Side-chain replacements in a thioredoxin minibinder

The binder covers a surface of thioredoxin made of exposed loops and neighbouring helices. A nonpolar stretch of isoleucine, methionine and valine runs through it, with a lysine on one flank and aspartates on the other.

Target sequence: MRIEVFGTGCAKCKRLEKNVHEALAKSGIKAEVIKIEDIDAITDRGIMVTPALAIDGDVKLMGKVPSVDELVEFFRA

Starting binder, 73 residues: SAAELAADEALDVLLPPPIRRVVERLERRHRRMMREQGAESEAELDMQHRYFRKFIRKVKRRLRRLLARRLHQ

Co-folded model of the target and the binder:
Amino acid sequence: MRIEVFGTGCAKCKRLEKNVHEALAKSGIKAEVIKIEDIDAITDRGIMVTPALAIDGDVKLMGKVPSVDELVEFFRA
Amino acid sequence: SAAELAADEALDVLLPPPIRRVVERLERRHRRMMREQGAESEAELDMQHRYFRKFIRKVKRRLRRLLARRLHQ
């Protein structure tokens, strides 16, 4: 599983990244987490609002910081 | 360059109607997403607007290129 976290240094972006790591630890799911901060890369993915999250290349959400439990559900789906 | 920036700004002013309709839909969707998200600071709001402005400029350029191809056929 490959998880991409999109955003640049904002409070919500940091919380999303923290929650992603916590959800992986809680679920026991093994994944590579990649932080993407380049504005051109973010906009090229069709992202209008940061932060955003992609799982295995598919953007699953933008503009939100899901709870740890919600992220576990995203990772298991 | 300054010439490229000025050309981009001129294109922003004059949008063909089908492109303008797509842009307006995306602008409405972006406003809805910002409302649902709730900005936590003025700096966050400014950052989100900066991202959207770059995103929409790329959409405008792509749609103009697609329109130009159709008119050339």
């Amino acid at each position: 599983m490959r998880i991409e976290v999109f955003g640049t240094g904002c409070a919500k972006c940091k919380r999303l990244e923290k929650n992603v790591h916590e959800a992986l630890a809680k679920s026991g799911i093994k994944a590579e987490v990649i932080k993407i901060e380049d504005i051109d890369a973010i906009t090229d993915r069709g992202i209008m609002v940061t932060p955003a999250l992609a799982i295995d290349g598919d953007v699953k959400l933008m503009g939100k910081v899901p709870s740890v439990d919600e992220l576990v559900e995203f990772f298991r789906a | 360059s300054a010439a490229e920036l000025a050309a981009d700004e001129a294109l922003d002013v004059l949008l063909p109607p089908p492109i303008r309709r797509v842009v307006e839909r995306l602008e409405r969707r972006h406003r809805r997403m910002m409302r649902e998200q709730g900005a936590e600071s003025e700096a966050e709001l400014d950052m989100q607007h900066r991202y959207f402005r770059k995103f929409i400029r790329k959409v405008k350029r792509r749609l103009r290129r697609l329109l130009a191809r159709r008119l050339h056929q």

The binder's second and third helices meet the target loop around Met48, Val49 and Thr50, while the loop joining those helices lies by target Lys12. All structures and binding effects described here are computed, and none has been measured.

The first variant, Gln37Tyr in the binder's second helix, comes out far ahead in the prediction. Glutamine rests only against target Gly63. Tyrosine keeps that contact, lies against target Lys12 and Val49, and forms backbone hydrogen bonds with Lys12 and Thr50. A ring that covers nonpolar surface and ends in a hydroxyl seems well suited here, even though binder Glu44 loses its salt bridge to target Lys12. Tyr37 is carried forward.

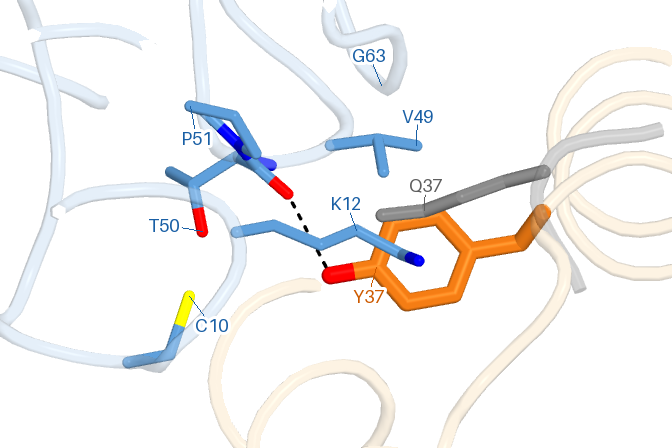
Gln37Tyr, with the old side chain in gray, the new one in orange, and target residues including Lys12, Val49, Thr50 and Gly63 in blue. Only one of the repeated predictions is pictured each time, with dashes for its possible hydrogen bonds; a bond that most other predictions lack is treated as absent in the text.

With Tyr51Lys, in the third helix, the modelled interface deteriorates sharply. In the best design so far, this tyrosine contacts target Ile39, Ile42, Thr43, Ile47 and Met48 and hydrogen-bonds to the backbone of Thr43 and Ile47. Lysine instead bonds to target Thr8 and Thr50, leaving the nonpolar patch. Its charge is probably costly to bury here, and the replacement is dropped.

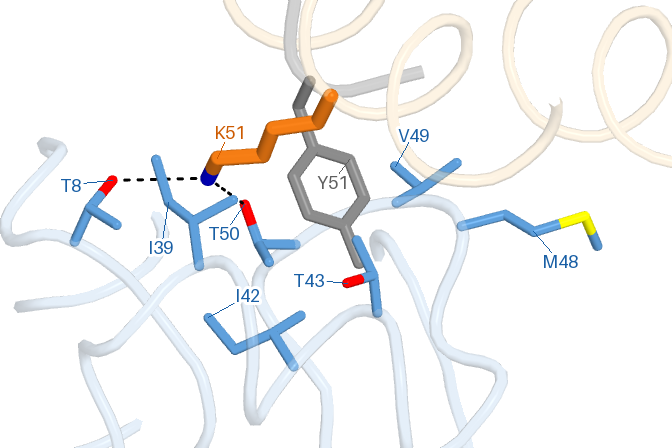
Tyr51Lys among target Thr8, Ile39, Ile42, Met48 and Thr50.

At the same position, Tyr51Ile has a positive predicted effect. Isoleucine gives up the tyrosine's hydrogen bonds and settles against target Met48 and Thr50. Nearby, binder Met47 reaches target Thr8, binder Arg50 meets target Ile39, and binder Lys54 pairs with target Asp40. A compact nonpolar side chain may let the helix seat better. This variant, with Tyr37 and Ile51, becomes the best design so far.

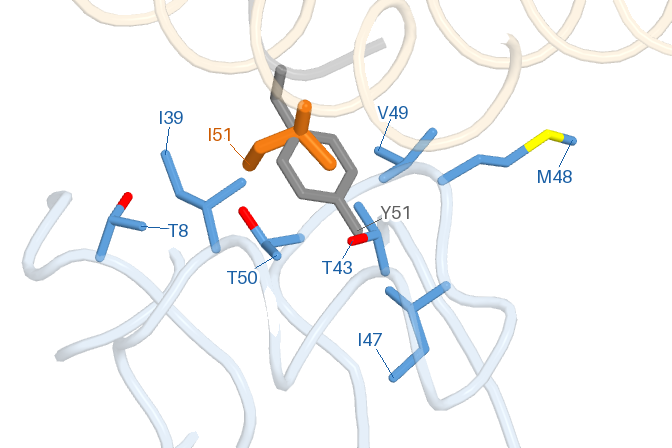
Tyr51Ile with target Ile39, Thr43, Met48 and Thr50.

Lys58Tyr, further along the third helix, comes out behind in the prediction and is set aside. Lysine forms salt bridges with target Asp40 and Asp44 and hydrogen-bonds to Thr43 and the Asp40 backbone. Tyrosine only grazes Thr43 and Asp44, which suggests that a neutral ring cannot stand in for a flexible cation at this acidic edge.

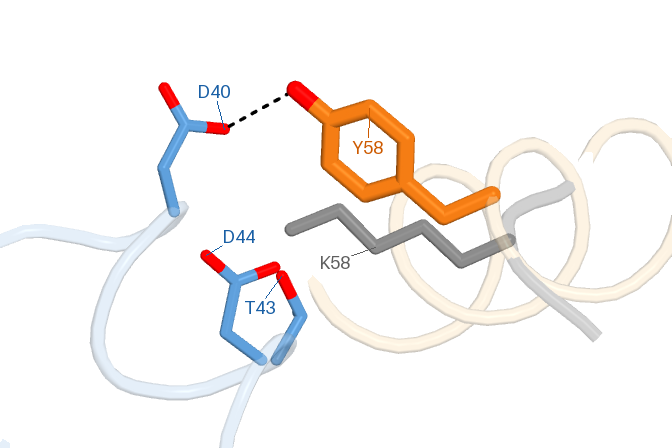
Lys58Tyr beside target Asp40, Thr43 and Asp44.

Glu44Asp, early in the third helix, leaves the prediction essentially unchanged. Glutamate leans on target Cys10, whereas the shorter aspartate scarcely reaches Cys10 and Ala11, and binder Gly38 loses its backbone hydrogen bond to target Lys12. These contacts appear to contribute little. Glu44 stays.

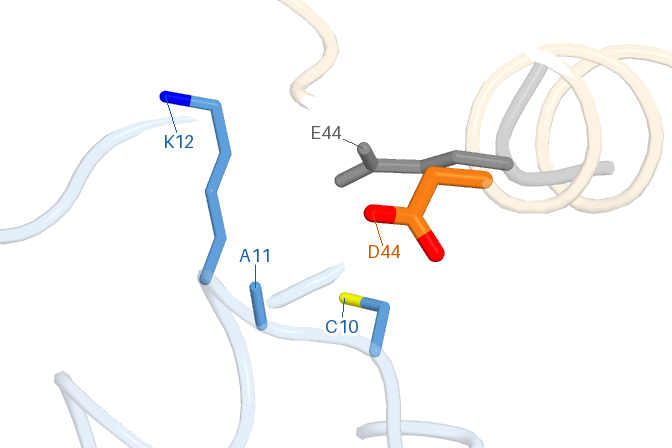
Glu44Asp near target Cys10, Ala11 and Lys12.

Together, Asp12Glu, Gly38Asp and Lys54Arg have a neutral predicted effect. Binder position 12, in the first helix, has no lasting contact with the target, and loop position 38 keeps its backbone bond to target Lys12. Arginine preserves the lysine's charge and its contacts with target Ile39 and Asp40, adding Thr43. The interface chemistry is much the same, and none of these replacements is kept.

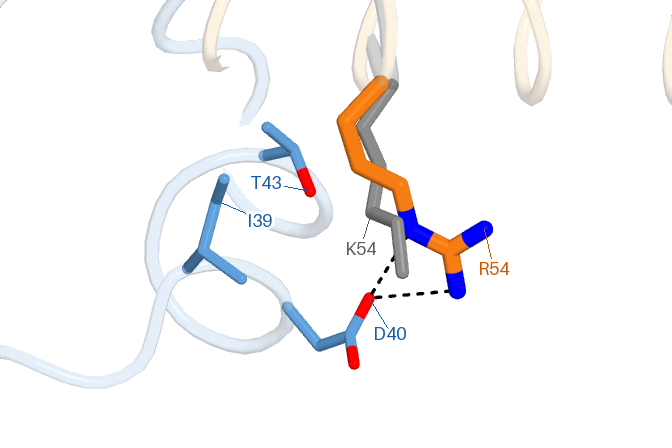
Lys54Arg with target Ile39, Asp40 and Thr43.

His30Met, in the second helix, falls far behind in the prediction. Histidine brushes target Met48 and Val49, and methionine brushes only Met48. Elsewhere, binder Tyr37 loses its hydrogen bond to the target Thr50 backbone, and binder Arg50 leaves target Ile39. The slight local contacts do not explain so large an effect, which may be indirect. His30 is retained.

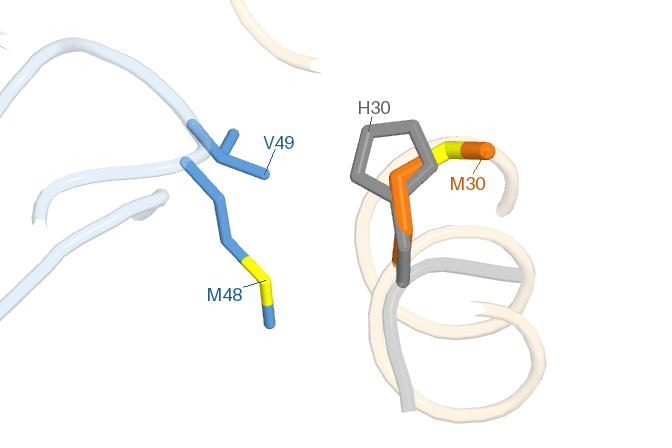
His30Met next to target Met48 and Val49.

For the combination of Ile51Arg, Lys54Arg and His72Gln, all in the third helix, the predicted effect is strongly negative. Arg51 trades the isoleucine's packing against target Met48 and Thr50 for glancing contacts. Arg54 still touches target Ile39 but lacks the salt bridge to Asp40, and binder position 72 stays off the interface. Charge at position 51 is a plausible cause, given Tyr51Lys, though this variant does not isolate it. The set is discarded.

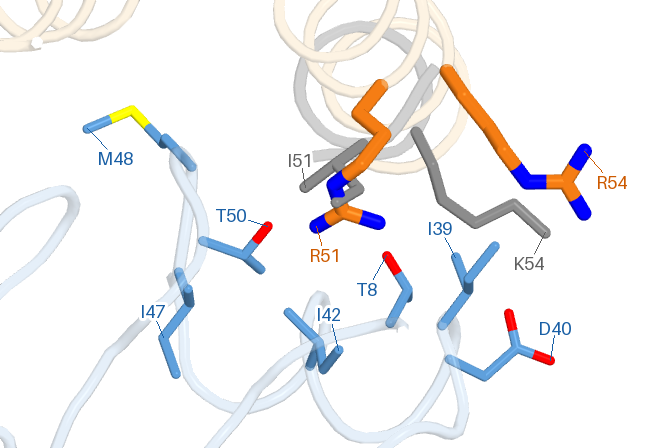
Ile51Arg and Lys54Arg with target Ile39, Asp40, Met48 and Thr50.

A variant with Ala7Glu, Leu14Glu and His72Gln comes out level in the prediction and is not adopted. The glutamates sit in the first helix and the glutamine near the binder's C terminus. None of these positions engages the target steadily before or after, which probably explains their tolerance.

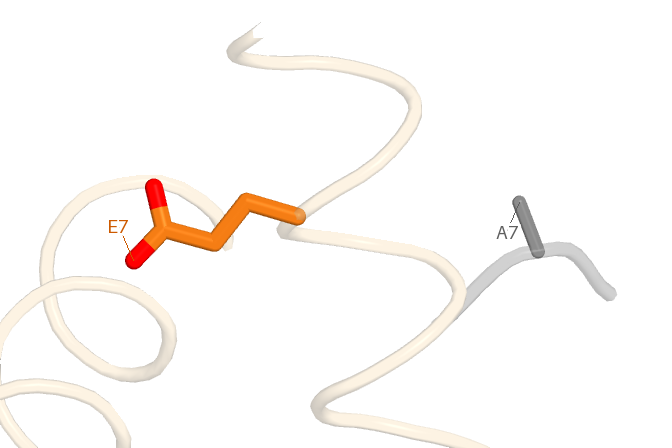
Ala7Glu, with the old binder laid onto the new pose and no target residue close enough to draw.

His72Gln alone makes no appreciable difference to the modelled interface. Neither side chain holds a contact with thioredoxin, and the other contacts are undisturbed. His72 remains.

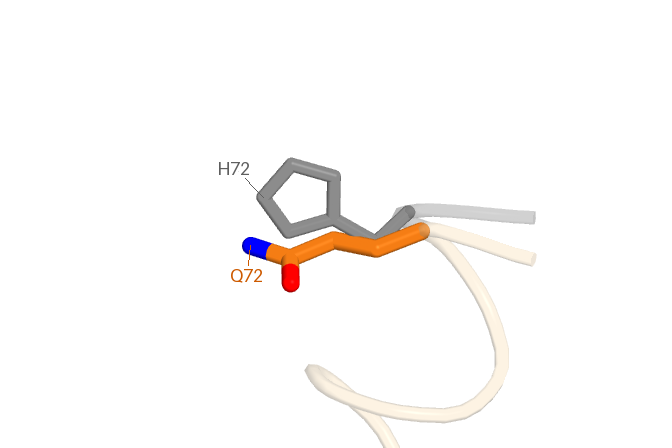
His72Gln, with no target residue near enough to be shown.

When Glu40Gln in the loop joins Glu44Trp and Arg50Phe in the third helix, the modelled interface deteriorates greatly. Binder position 40 touches the target only lightly in either form. Tryptophan keeps target Cys10 and adds Lys12, and phenylalanine takes over the contact with target Ile39. However, hydrogen bonds disappear between binder Tyr37 and target Thr50, and between binder Gly38 and target Lys12. Added bulk or lost charge may unsettle this region, but no single replacement can be blamed, and none is kept.

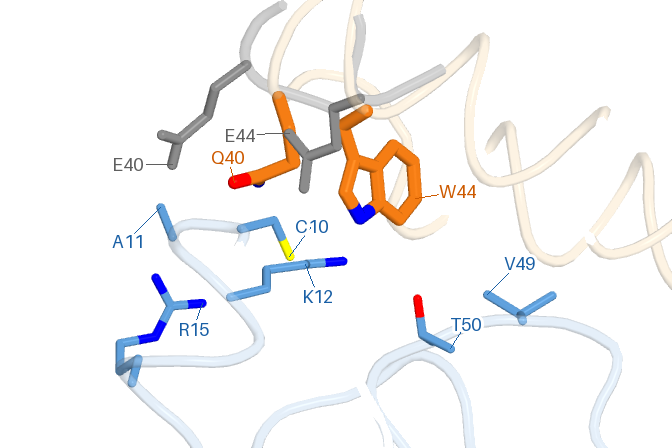
Glu44Trp and Glu40Gln near target Cys10, Ala11, Lys12 and Arg15.

Tyr37Gln, Gln48Tyr and Ile51Thr together come out far behind in the prediction. Gln37 still bonds to the target Thr50 backbone but loses Val49 and the backbone bond to Lys12. In the third helix, Tyr48 forfeits the glutamine's hydrogen bonds to the backbone and side chain of target Thr50, while Thr51 only skims the surface where isoleucine fitted closely. The grip on the central loop seems to loosen in several places at once, and the variant is dropped.

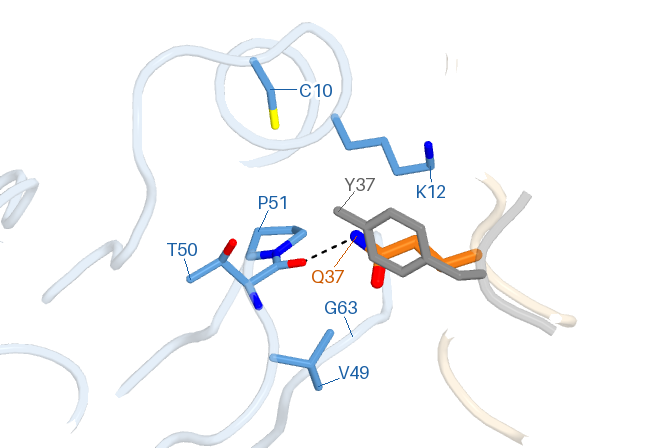
Tyr37Gln with target Lys12, Val49, Thr50 and Gly63.

The predicted effect of His30Ser, Gly38Ser and Phe55Ile is severely negative. Beforehand, His30 lightly touches target Met48 and Val49, Gly38 bonds to target Lys12, and Phe55 covers target Thr43, Gly46 and Met48. The altered binder cannot be placed reliably on the target, so there are no new contacts to explain the result. The best design so far stands.

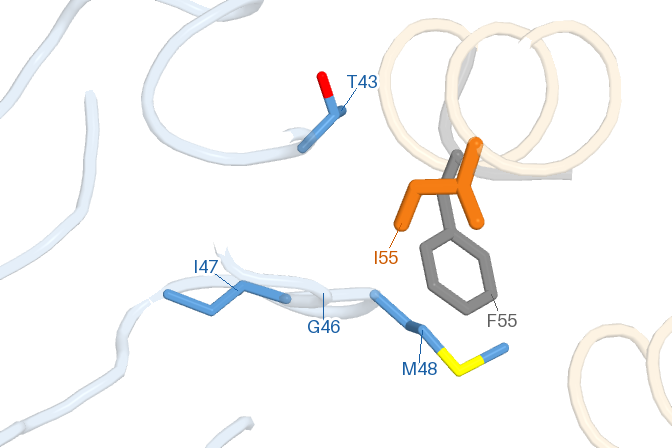
Phe55Ile with target Thr43, Gly46, Ile47 and Met48.

With Phe55Trp, in the third helix, the modelled interface deteriorates. Both rings lie against target Thr43, Gly46 and Met48, so the contacts offer no clear reason. The larger indole may fit less comfortably against the loop, and Phe55 is kept.

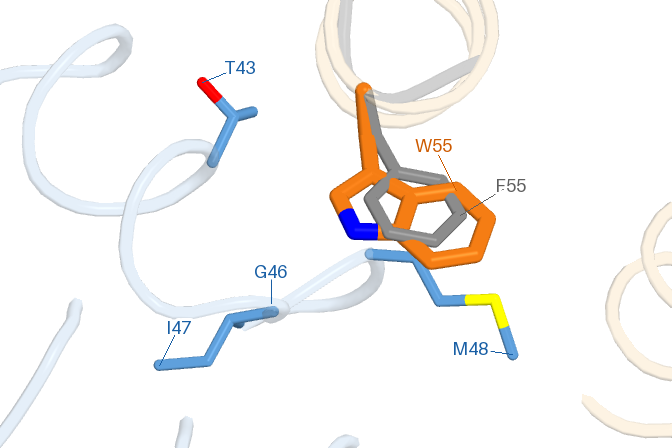
Phe55Trp beside target Thr43, Gly46, Ile47 and Met48.

Leu26Ile, in the second helix, is about even in the prediction. Either isomer only just reaches target Met48, so moving the branch point of this peripheral side chain probably matters little. Leu26 stays.

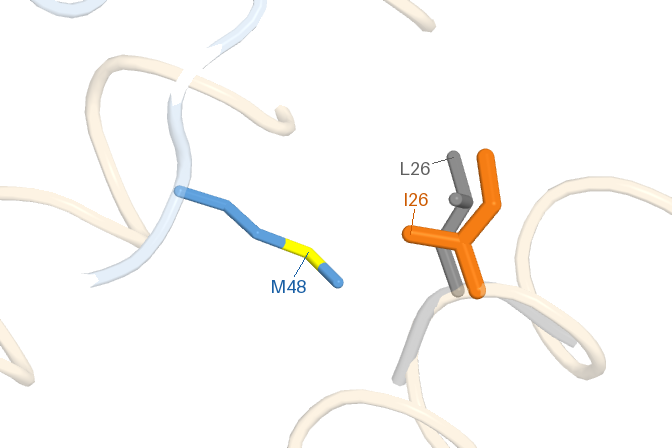
Leu26Ile near target Met48.

Arg29Pro comes out behind in the prediction and is not retained. Proline contacts target Met48 as arginine does, but binder Gly38 loses its bond to target Lys12 and binder Arg50 parts from target Ile39. Proline lacks the amide hydrogen that helical bonding needs, so it may distort the second helix.

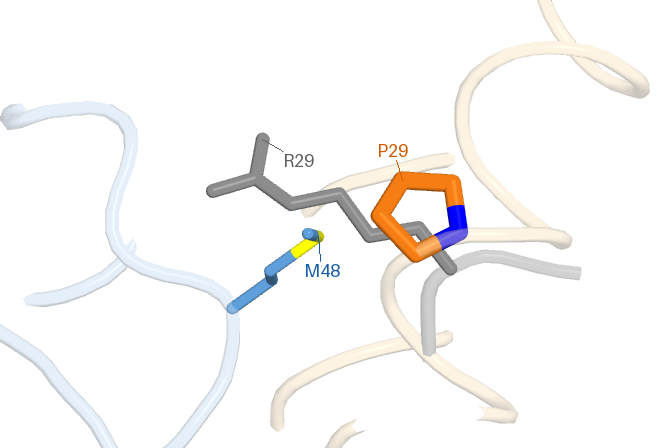
Arg29Pro alongside target Met48.

With Glu27Arg, Ala39Glu and Lys54Thr, the modelled interface improves. Binder positions 27, in the second helix, and 39, in the loop, make no persistent target contact in either form. Threonine gives up the lysine's salt bridge to target Asp40, keeps Ile39 and adds Thr43. Meanwhile, binder Met34 meets target Val49, and binder Glu40 gains a salt bridge to target Lys12 as binder Gly38 loses its bond there. Closer packing or the rearranged charges could be responsible, but the replacements cannot be credited separately. All are carried forward.

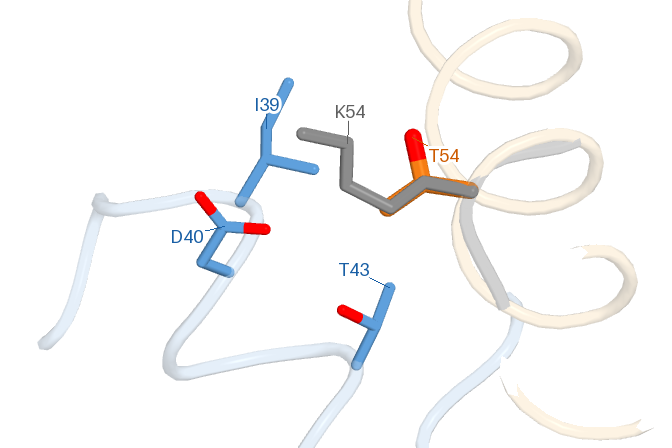
Lys54Thr with target Ile39, Asp40 and Thr43.

The best design overall combines Glu27Arg, Gln37Tyr, Ala39Glu, Tyr51Ile and Lys54Thr. It comes out far ahead of the start in the prediction, and its interface is modelled with confidence.

Final sequence: SAAELAADEALDVLLPPPIRRVVERLRRRHRRMMREYGEESEAELDMQHRIFRTFIRKVKRRLRRLLARRLHQ

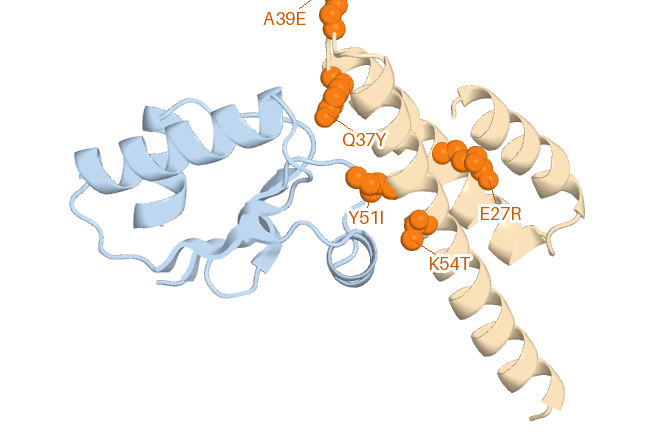
The whole final complex, with thioredoxin in pale blue, the binder in pale orange, and side chains that differ from the start as orange spheres.

On this target, the predictions favor a binder that surrounds the loop from Met48 to Thr50 with nonpolar side chains and hydrogen-bonds to its backbone. The clearest preferences are tyrosine at binder position 37, compact nonpolar isoleucine at 51, phenylalanine over tryptophan at 55, and positively charged lysine at 58, facing target Asp40 and Asp44. Binder Gln48 supplies hydrogen bonds to target Thr50, although it is never varied alone, and histidine is preferred to methionine at binder position 30 despite its light contact. Binder position 54 can do without a salt bridge, at least alongside the replacements at 27 and 39, and the positions sampled in the first helix and at the C terminus are tolerant. The predictions argue against positive charge at 51, a larger ring at 55, a neutral ring at 58, proline at 29, and changes that cost binder Tyr37 its hydrogen bond to the target Thr50 backbone.